The target is a bacterial dihydrofolate reductase.

Target sequence: MRISTIAAVASNGVIGKDNGLVWSLPTDMRFFMETTAGHVVITGRKNYESIPEKYRPLKGRTNIVITRNRDYRAEGAIVVHDLRDALDKAHAMGETECFIIGGGQIYRHALVGNMVDTQYITHVDASPEGDAYYPENAWSNWSEEQLQSHDADEKHDHAYVIKRYERPSS

Starting antibody Fv, numbered sequentially along each chain: VH: EVQLVQSGAEVKKPGESLKISCKGSGYTFTEYVIHWVRQAPGQRLEWMGSINTNTGNPAYNQKFKDRFVFSLDTSVSTAYLQISSLKAEDTAVYYCARERYFYLEYWGQGTTVTVSS VL: DIQMTQSPSSVSASVGDRVTITCSASQGILSNLNWYQQKPGKAPKLLIYHASKLQSGVPSRFSGSGSGTDFTLTISSLQPEDFATYYCQYSLSKPYTFGGGTKLEIK

Structure prediction before any mutation:
């Protein structure tokens, strides 16, 4: 099973503030939805709760929510208690590529733990204030492919470039 | 306090080899990329490449992919630049720098290398 | 590769002057440009990242602006300690590319 991250990351590493998004990028959101469609998505509880309630669980995807709270319930989603359990469950379901969609602690656990094969990164041309960050040394010297770019416009707060990073062969 | 401390100046003859060290302190060494930058006398800064301090994977500017080798000893939080078969054109100051995302936030003091016959 | 062109190559100015240094990219680079100060015999020091963001500890007389292909570094009131060479740098994709530098001399 391929383990992928997908994230929008500012030039200063920010991915969020106050459990929410720091920008509106509709075409990047479309990329996210299309790329993850039909696959297992894995998220921490706080990131899951940052999704507006009417859009939870994300349709067309199996949603796995990680929390240490054993009494936590998420209707229509699978609740697990650590990242290993989430990955094992995705594998047992026959998943070929699972997507880690945040938040910052879950990204860090997967990336520092060297579990990730592919990173889909939207490099957002912004440096906002934030309190959640993508790991510093996550994509460095990974092979990269630019997938698309988009200028800022009336619907997009910032320009961005989407890249796919692959773990270097050893 | 974040610091990068480099090894001292070197005077060498053509054909010799050298190894420059860059010791990081005040942070978790394996969390940040180390870059190498060259500056020949009176010339601009030149990016030589970088090394992923978590995996040890180097990447080189195509100009520097021969004779120049990046390596690590993470047990002592140190990056190395090795230059073999030295040429007079290798006379320069060599800097290490720590990346924060896409900018070189902290720099070593530089290592002056003089290659002369 | 992205080429970075700085101008002027040198400038002489007096303490208190407003100084502007320019940097042009051979292609659009959004705001992926940094500015460094290098004093004689010293390592470079980061001043500005992401075109306009002031690095911690850098005096507020320094500012950066621009996006796309054309960028400026401005010193609003030149101080004696600002005698240095200034470099711009592109950094989104490898290779990272530095400009040729602008030497600022105090008259």

All structures here are computed, and every effect on binding is a prediction drawn from them that has not been tested by experiment.

## Trial 1: heavy-chain N54F

With heavy-chain N54F, predicted affinity falls sharply. Asn54, in CDR-H2, only grazes target Leu111 and Asn137, and the phenylalanine that replaces it finds no lasting contact.

The changes spread along the loop. Heavy-chain Asn52 now rests against target Asn141, but heavy-chain Thr53 loses its hydrogen bond to target Asn137, and the backbone of heavy-chain Ser50 loses its bond to target Asn141. In this setting, the ring seems to disturb the polar contacts of CDR-H2 without finding a surface of its own. The starting design remains the template, the best design so far and the one on which the next edit is made.

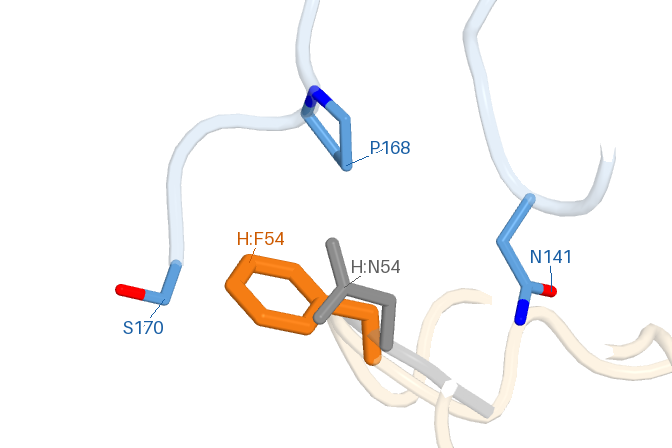
Heavy-chain N54F with the old binder laid onto the new pose, showing the old side chain in gray, the new one in orange, and target Asn141, Pro168 and Ser170 in blue. In every panel, a dashed line is a polar contact in that particular model; the text counts only contacts that most of the models share.

## Trial 2: light-chain L92I

Light-chain L92I gives a predicted loss. Leu92, in CDR-L3, lies against His123 on a target strand, whereas isoleucine only brushes target His123 and Lys163. The side chains are isomers, but isoleucine branches closer to the backbone, which probably leaves less bulk where the target surface is. Equal hydrophobicity does not guarantee equal fit, and leucine stays.

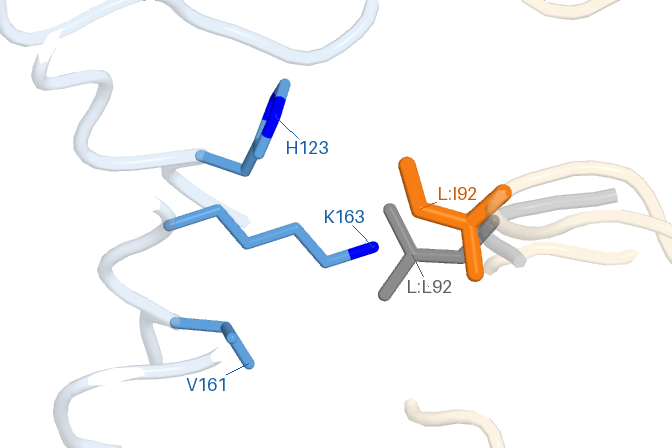
Light-chain L92I near target His123, Val161 and Lys163.

## Trial 3: heavy-chain N52Y+Y101I

Heavy-chain N52Y+Y101I is predicted to be strongly deleterious. The variant cannot be placed reliably on the target, so only the old contacts can be read.

Asn52, in CDR-H2, hydrogen-bonds to target Asn137 and to the backbone of target Ser140. Tyr101, in CDR-H3, lies against target Asn12, Gly13 and Glu136 and hydrogen-bonds to the backbone of target Tyr134. The pair thus swaps a compact amide for a bulky ring and removes a well-engaged tyrosine. Either change could account for the result, and neither is kept.

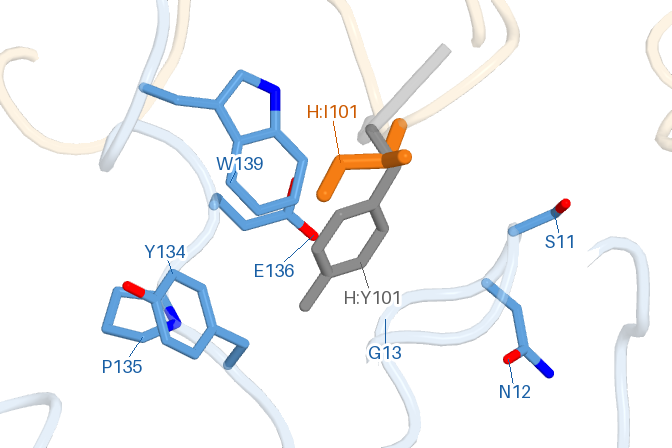
Heavy-chain Y101I, with the variant laid onto the earlier design's pose, among target residues including Asn12, Gly13, Tyr134 and Glu136.

## Trial 4: heavy-chain Y103L

A large predicted loss follows heavy-chain Y103L. Tyr103, in CDR-H3, has only marginal contact with target Ser11, and leucine has no persistent contact at all. That difference is too small to explain the outcome.

Elsewhere, the hydrogen bonds from the heavy-chain Ser50 backbone to target Asn141 and from heavy-chain Thr53 to target Asn137 disappear. The tyrosine may therefore support the shape of the binding site or its seating on the target. The template keeps it.

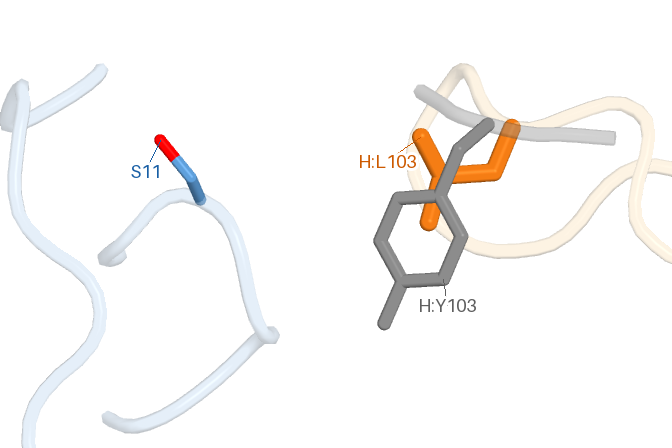
Heavy-chain Y103L near target Ser11.

## Trial 5: heavy-chain Y101Q

Predicted affinity decreases greatly with heavy-chain Y101Q, and the model no longer settles on a binding position. This time the change at Tyr101 stands alone. Glutamine can form hydrogen bonds, but it is flexible and lacks the broad, flat face that tyrosine lays against target Asn12, Gly13 and Glu136. Polarity alone appears insufficient here, and the edit is dropped.

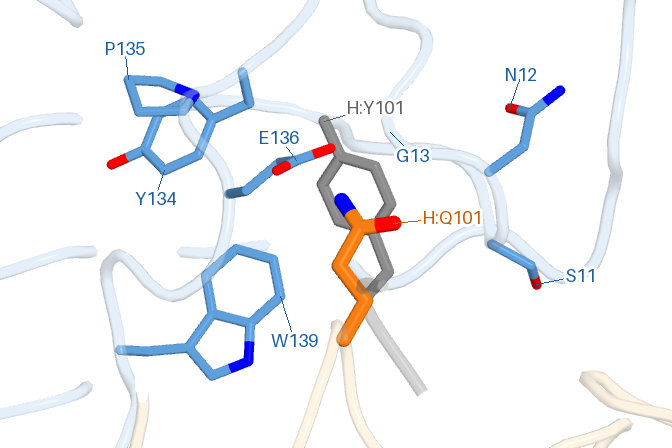
Heavy-chain Y101Q among target residues including Asn12, Gly13, Tyr134 and Glu136.

## Trial 6: heavy-chain T30I

Heavy-chain T30I is predicted to be neutral. Thr30, in CDR-H1, hydrogen-bonds to target Asn137 through its own backbone, and isoleucine does the same. A main-chain contact can survive a change of side chain, which likely explains the tolerance. With nothing gained, the template is unchanged.

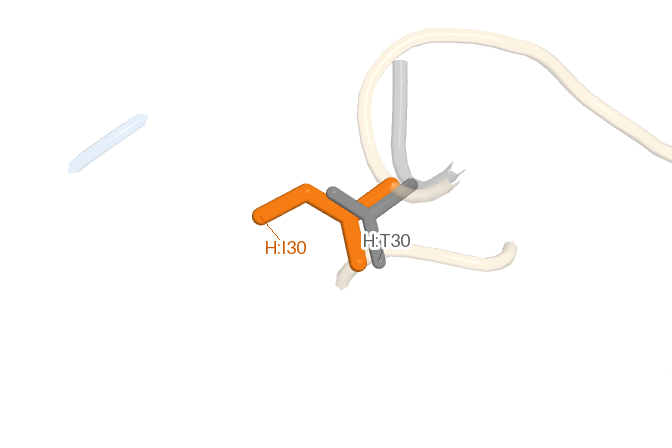
Heavy-chain T30I, with no target residue close enough to be drawn.

## Trial 7: heavy-chain P58L

Heavy-chain P58L leaves predicted affinity about where it was. Both proline and leucine at this CDR-H2 position merely skim target Asn141. The hydrogen bond between heavy-chain Thr53 and target Asn137 is lost at no evident cost, which suggests that its loss alone does not explain trials 1 and 4. Proline is retained.

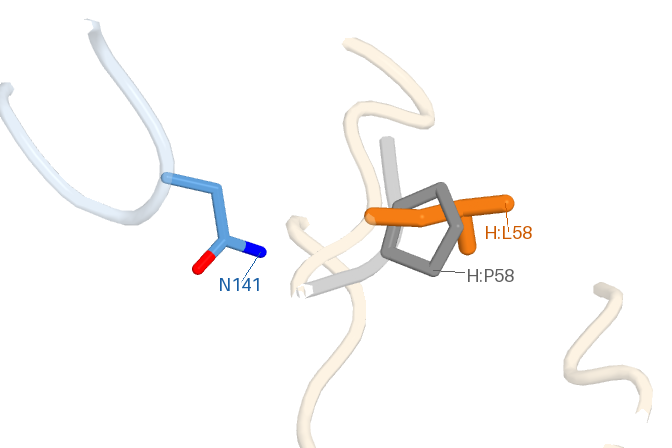
Heavy-chain P58L near target Asn141.

## Trial 8: light-chain L92F

With light-chain L92F, predicted affinity rises. Leucine reaches only target His123, while phenylalanine keeps that contact and extends across target Val161 and Lys163. Light-chain His50, in CDR-L2, also comes to rest against target Ser127.

His123, Val161 and Lys163 all lie on target strands, and together they offer an imidazole ring, a nonpolar side chain and the hydrocarbon stem of a lysine. An aromatic ring is well suited to covering such a patch. Read alongside L92I, the result suggests that reach and shape matter more here than hydrophobicity alone. This variant becomes the template.

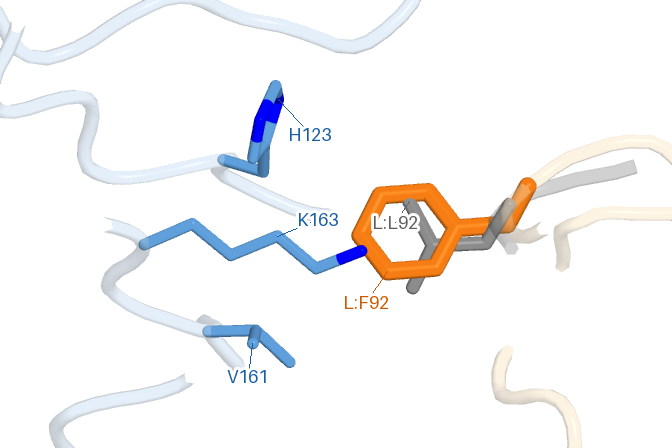
Light-chain L92F near target His123, Val161 and Lys163.

## Trial 9: heavy-chain N54F+F102I

Heavy-chain N54F+F102I produces a predicted loss. In the current template, Asn54 hydrogen-bonds to target Asn114, and phenylalanine trades that bond for packing against the same residue. In CDR-H3, Phe102 spans target Ser11, His123 and Trp139, whereas isoleucine holds on to Ser11 only.

Giving up the contacts with the histidine and tryptophan rings is a plausible cost. However, N54F was itself predicted to be deleterious in the starting design, so the loss cannot be assigned to F102I alone. The pair is not adopted.

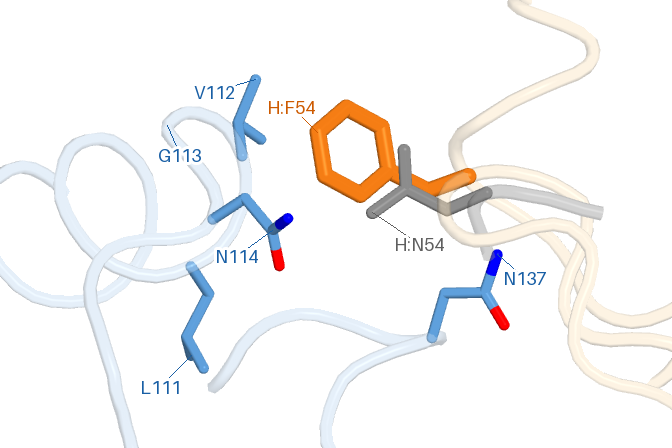
Heavy-chain N54F near target Leu111, Val112, Gly113, Asn114 and Asn137.

## Trial 10: light-chain S31H

Light-chain S31H brings a predicted gain. Ser31, in CDR-L1, hydrogen-bonds to Asp125, in a target loop, through both its backbone and its side chain. Histidine preserves these bonds and also lays its ring against the aspartate.

Imidazole is a good hydrogen-bond partner for a carboxylate and has more surface than a serine hydroxyl. The benefit probably comes from adding packing while keeping the polar interaction satisfied. His31 joins light-chain Phe92 in the template.

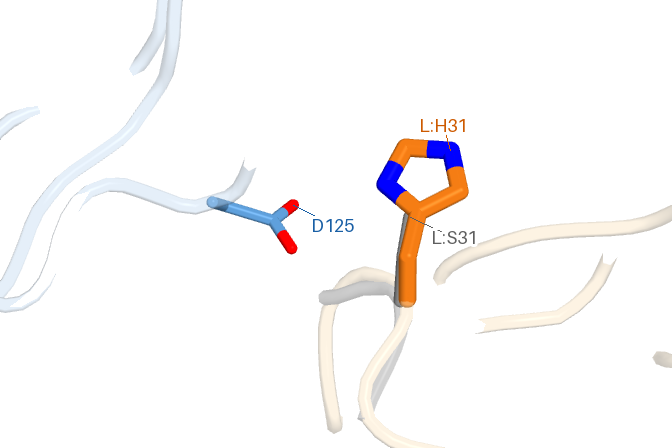
Light-chain S31H beside target Asp125.

## Trial 11: heavy-chain Y101I + light-chain K94R

Combining heavy-chain Y101I with light-chain K94R makes predicted affinity fall steeply, and the modeled binding position becomes uncertain. In the template, Lys94 of CDR-L3 hydrogen-bonds to target Asn141, a role that arginine could in principle fill.

Isoleucine, by contrast, can supply neither the ring of Tyr101 nor a side-chain bond to the backbone of target Tyr134. Given trial 5, this is the likelier cause, although the effect of K94R remains unknown. Both edits are set aside.

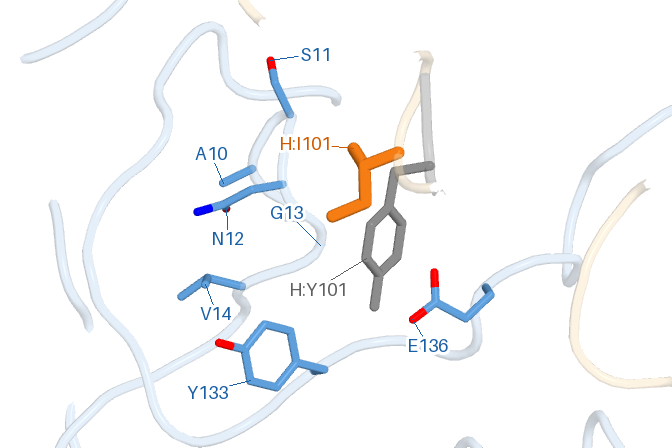
Heavy-chain Y101I, with the variant laid onto the earlier design's pose, among target residues including Asn12, Gly13, Tyr133 and Glu136.

## Trial 12: heavy-chain T55H

Predicted affinity is essentially unchanged by heavy-chain T55H. Thr55, in CDR-H2, sits at the fringe of target Asn114, while histidine hydrogen-bonds to target Trp142 and leans against it. The new contacts look favorable and do not explain the flat result. They may merely offset the cost of stripping water from polar groups. Threonine stays.

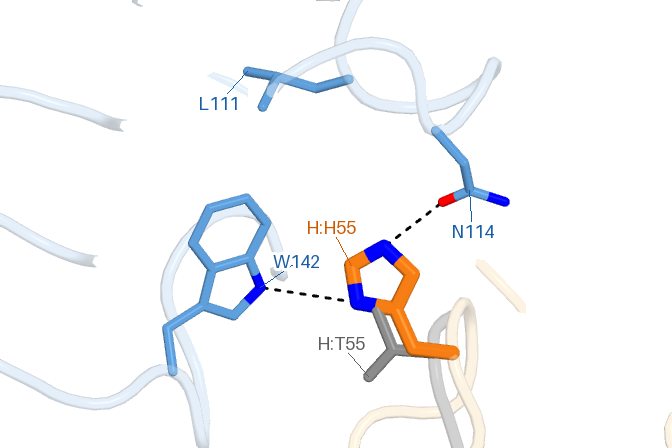
Heavy-chain T55H near target Leu111, Asn114 and Trp142.

## Trial 13: heavy-chain Y101L

Heavy-chain Y101L causes a large predicted loss and yields no dependable model of the complex. Leucine offers hydrophobic bulk, but no flat ring to set against target Asn12, Gly13 and Glu136 and no hydroxyl to reach the backbone of target Tyr134.

Neither polar glutamine nor nonpolar leucine stands in for tyrosine. The site probably needs its aromatic shape, perhaps together with its hydrogen bond, though these variants do not separate the two. Tyr101 remains.

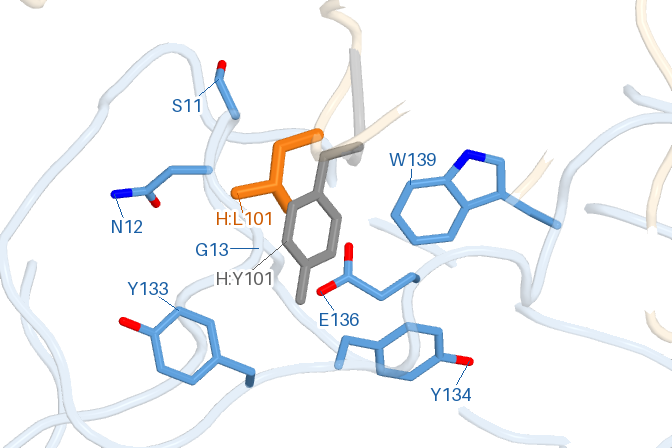
Heavy-chain Y101L, with the variant laid onto the earlier design's pose, among target residues including Asn12, Gly13, Tyr134 and Glu136.

## Trial 14: heavy-chain E31D+Y101I

For heavy-chain E31D+Y101I, predicted affinity decreases sharply, and again the binder has no clear placement. In the template, Glu31 of CDR-H1 forms a salt bridge with Arg108 on a target helix. Aspartate keeps the charge but is shorter, so it might reach less well.

That possibility cannot be judged here, because every variant lacking Tyr101 has fared similarly whatever accompanied it. The template is left as it is.

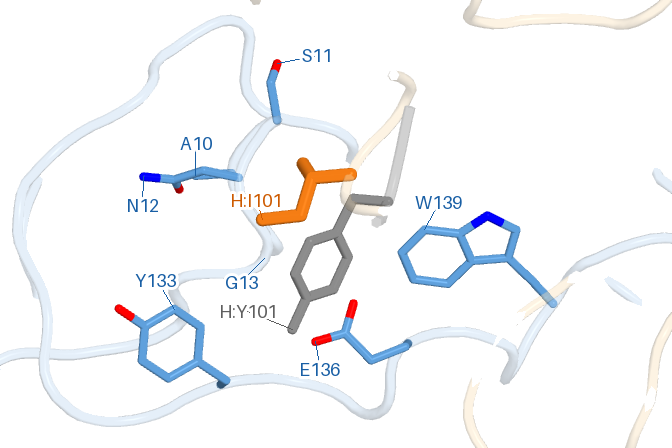
Heavy-chain Y101I, with the variant laid onto the earlier design's pose, among target residues including Asn12, Gly13, Glu136 and Trp139.

## Trial 15: heavy-chain V33T+N54F

Heavy-chain V33T+N54F is predicted to be beneficial. Val33, in CDR-H1, rests against target Asn137. Threonine is similar in shape but carries a hydroxyl, and it instead meets target Ser140 with both a hydrogen bond and close packing.

At position 54, the hydrogen bond to target Asn114 gives way to a ring lying against that residue and against Val112 on a target helix. Heavy-chain Asn52 also gains packing with target Ser140, and heavy-chain Tyr101 with target Trp139.

Phe54 appeared in the predicted losses of trials 1 and 9, where it did not engage target Val112. Its value seems to depend on context, and Thr33 may help seat the loops so that the ring meets this nonpolar surface. Since V33T is never tried alone and the template has changed, the credit belongs to the pair. Both edits enter the template.

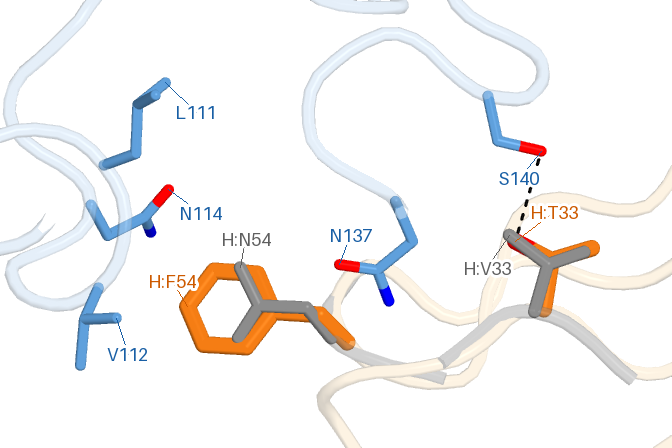
Heavy-chain V33T+N54F near target Leu111, Val112, Asn114, Asn137 and Ser140.

## Trial 16: heavy-chain T55V

Heavy-chain T55V gives neither a predicted gain nor a predicted loss. Thr55 now just brushes target Trp142, and valine makes no sustained contact, while heavy-chain Asn57 picks up a hydrogen bond to the backbone of target Asn141. Threonine, histidine and valine all fare alike, suggesting that this position contributes little. The edit is not carried forward.

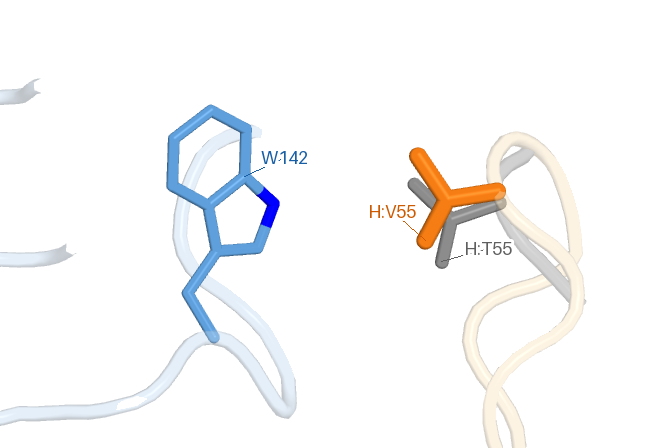
Heavy-chain T55V near target Trp142.

## The resulting design

The best design is the template from trial 15, carrying heavy-chain V33T+N54F and light-chain S31H+L92F. It shows a large predicted gain over the start, and its interface is modeled with confidence.

Final sequences: VH: EVQLVQSGAEVKKPGESLKISCKGSGYTFTEYTIHWVRQAPGQRLEWMGSINTFTGNPAYNQKFKDRFVFSLDTSVSTAYLQISSLKAEDTAVYYCARERYFYLEYWGQGTTVTVSS VL: DIQMTQSPSSVSASVGDRVTITCSASQGILHNLNWYQQKPGKAPKLLIYHASKLQSGVPSRFSGSGSGTDFTLTISSLQPEDFATYYCQYSFSKPYTFGGGTKLEIK

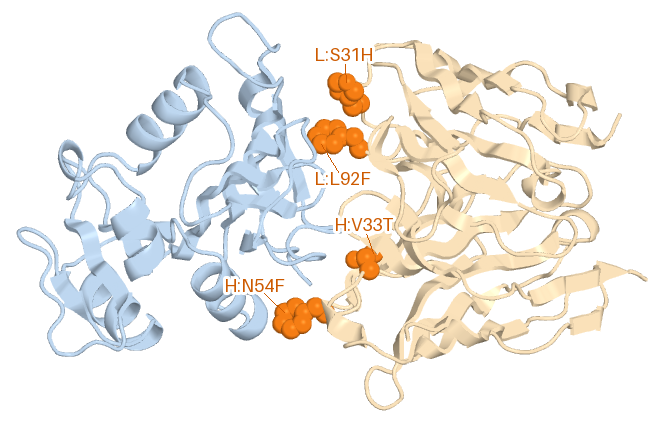
The whole final complex, with the target in pale blue, the binder in pale orange and the side chains that differ from the start as orange spheres.

## What this target wants from a binder

The predictions favor an aromatic CDR-H3. Heavy-chain Tyr101 is the clearest requirement, covering target Asn12, Gly13, Glu136 and Trp139 while bonding to the backbone of Tyr134. Heavy-chain Tyr103 seems to matter indirectly, and heavy-chain Phe102 is probably worth keeping against target His123 and Trp139.

In the light chain, they favor rings that extend existing contacts: phenylalanine at position 92 over target His123, Val161 and Lys163, and histidine at position 31 against target Asp125. Light-chain His50, never varied, hydrogen-bonds to target Ser11, Asp125 and Ser127.

The target loop containing Asn137, Ser140 and Asn141 is met by small polar side chains, including heavy-chain Thr33, Ser50 and Asn52. Heavy-chain Phe54 is favored in the company of Thr33, where it reaches target Val112. Heavy-chain positions 30, 55 and 58 tolerate the substitutions tried but show no benefit from them.

The predictions argue against non-aromatic replacements at heavy-chain 101, leucine at heavy-chain 103, isoleucine at light-chain 92, and a bulky ring at heavy-chain 54 that has no nonpolar surface to rest on.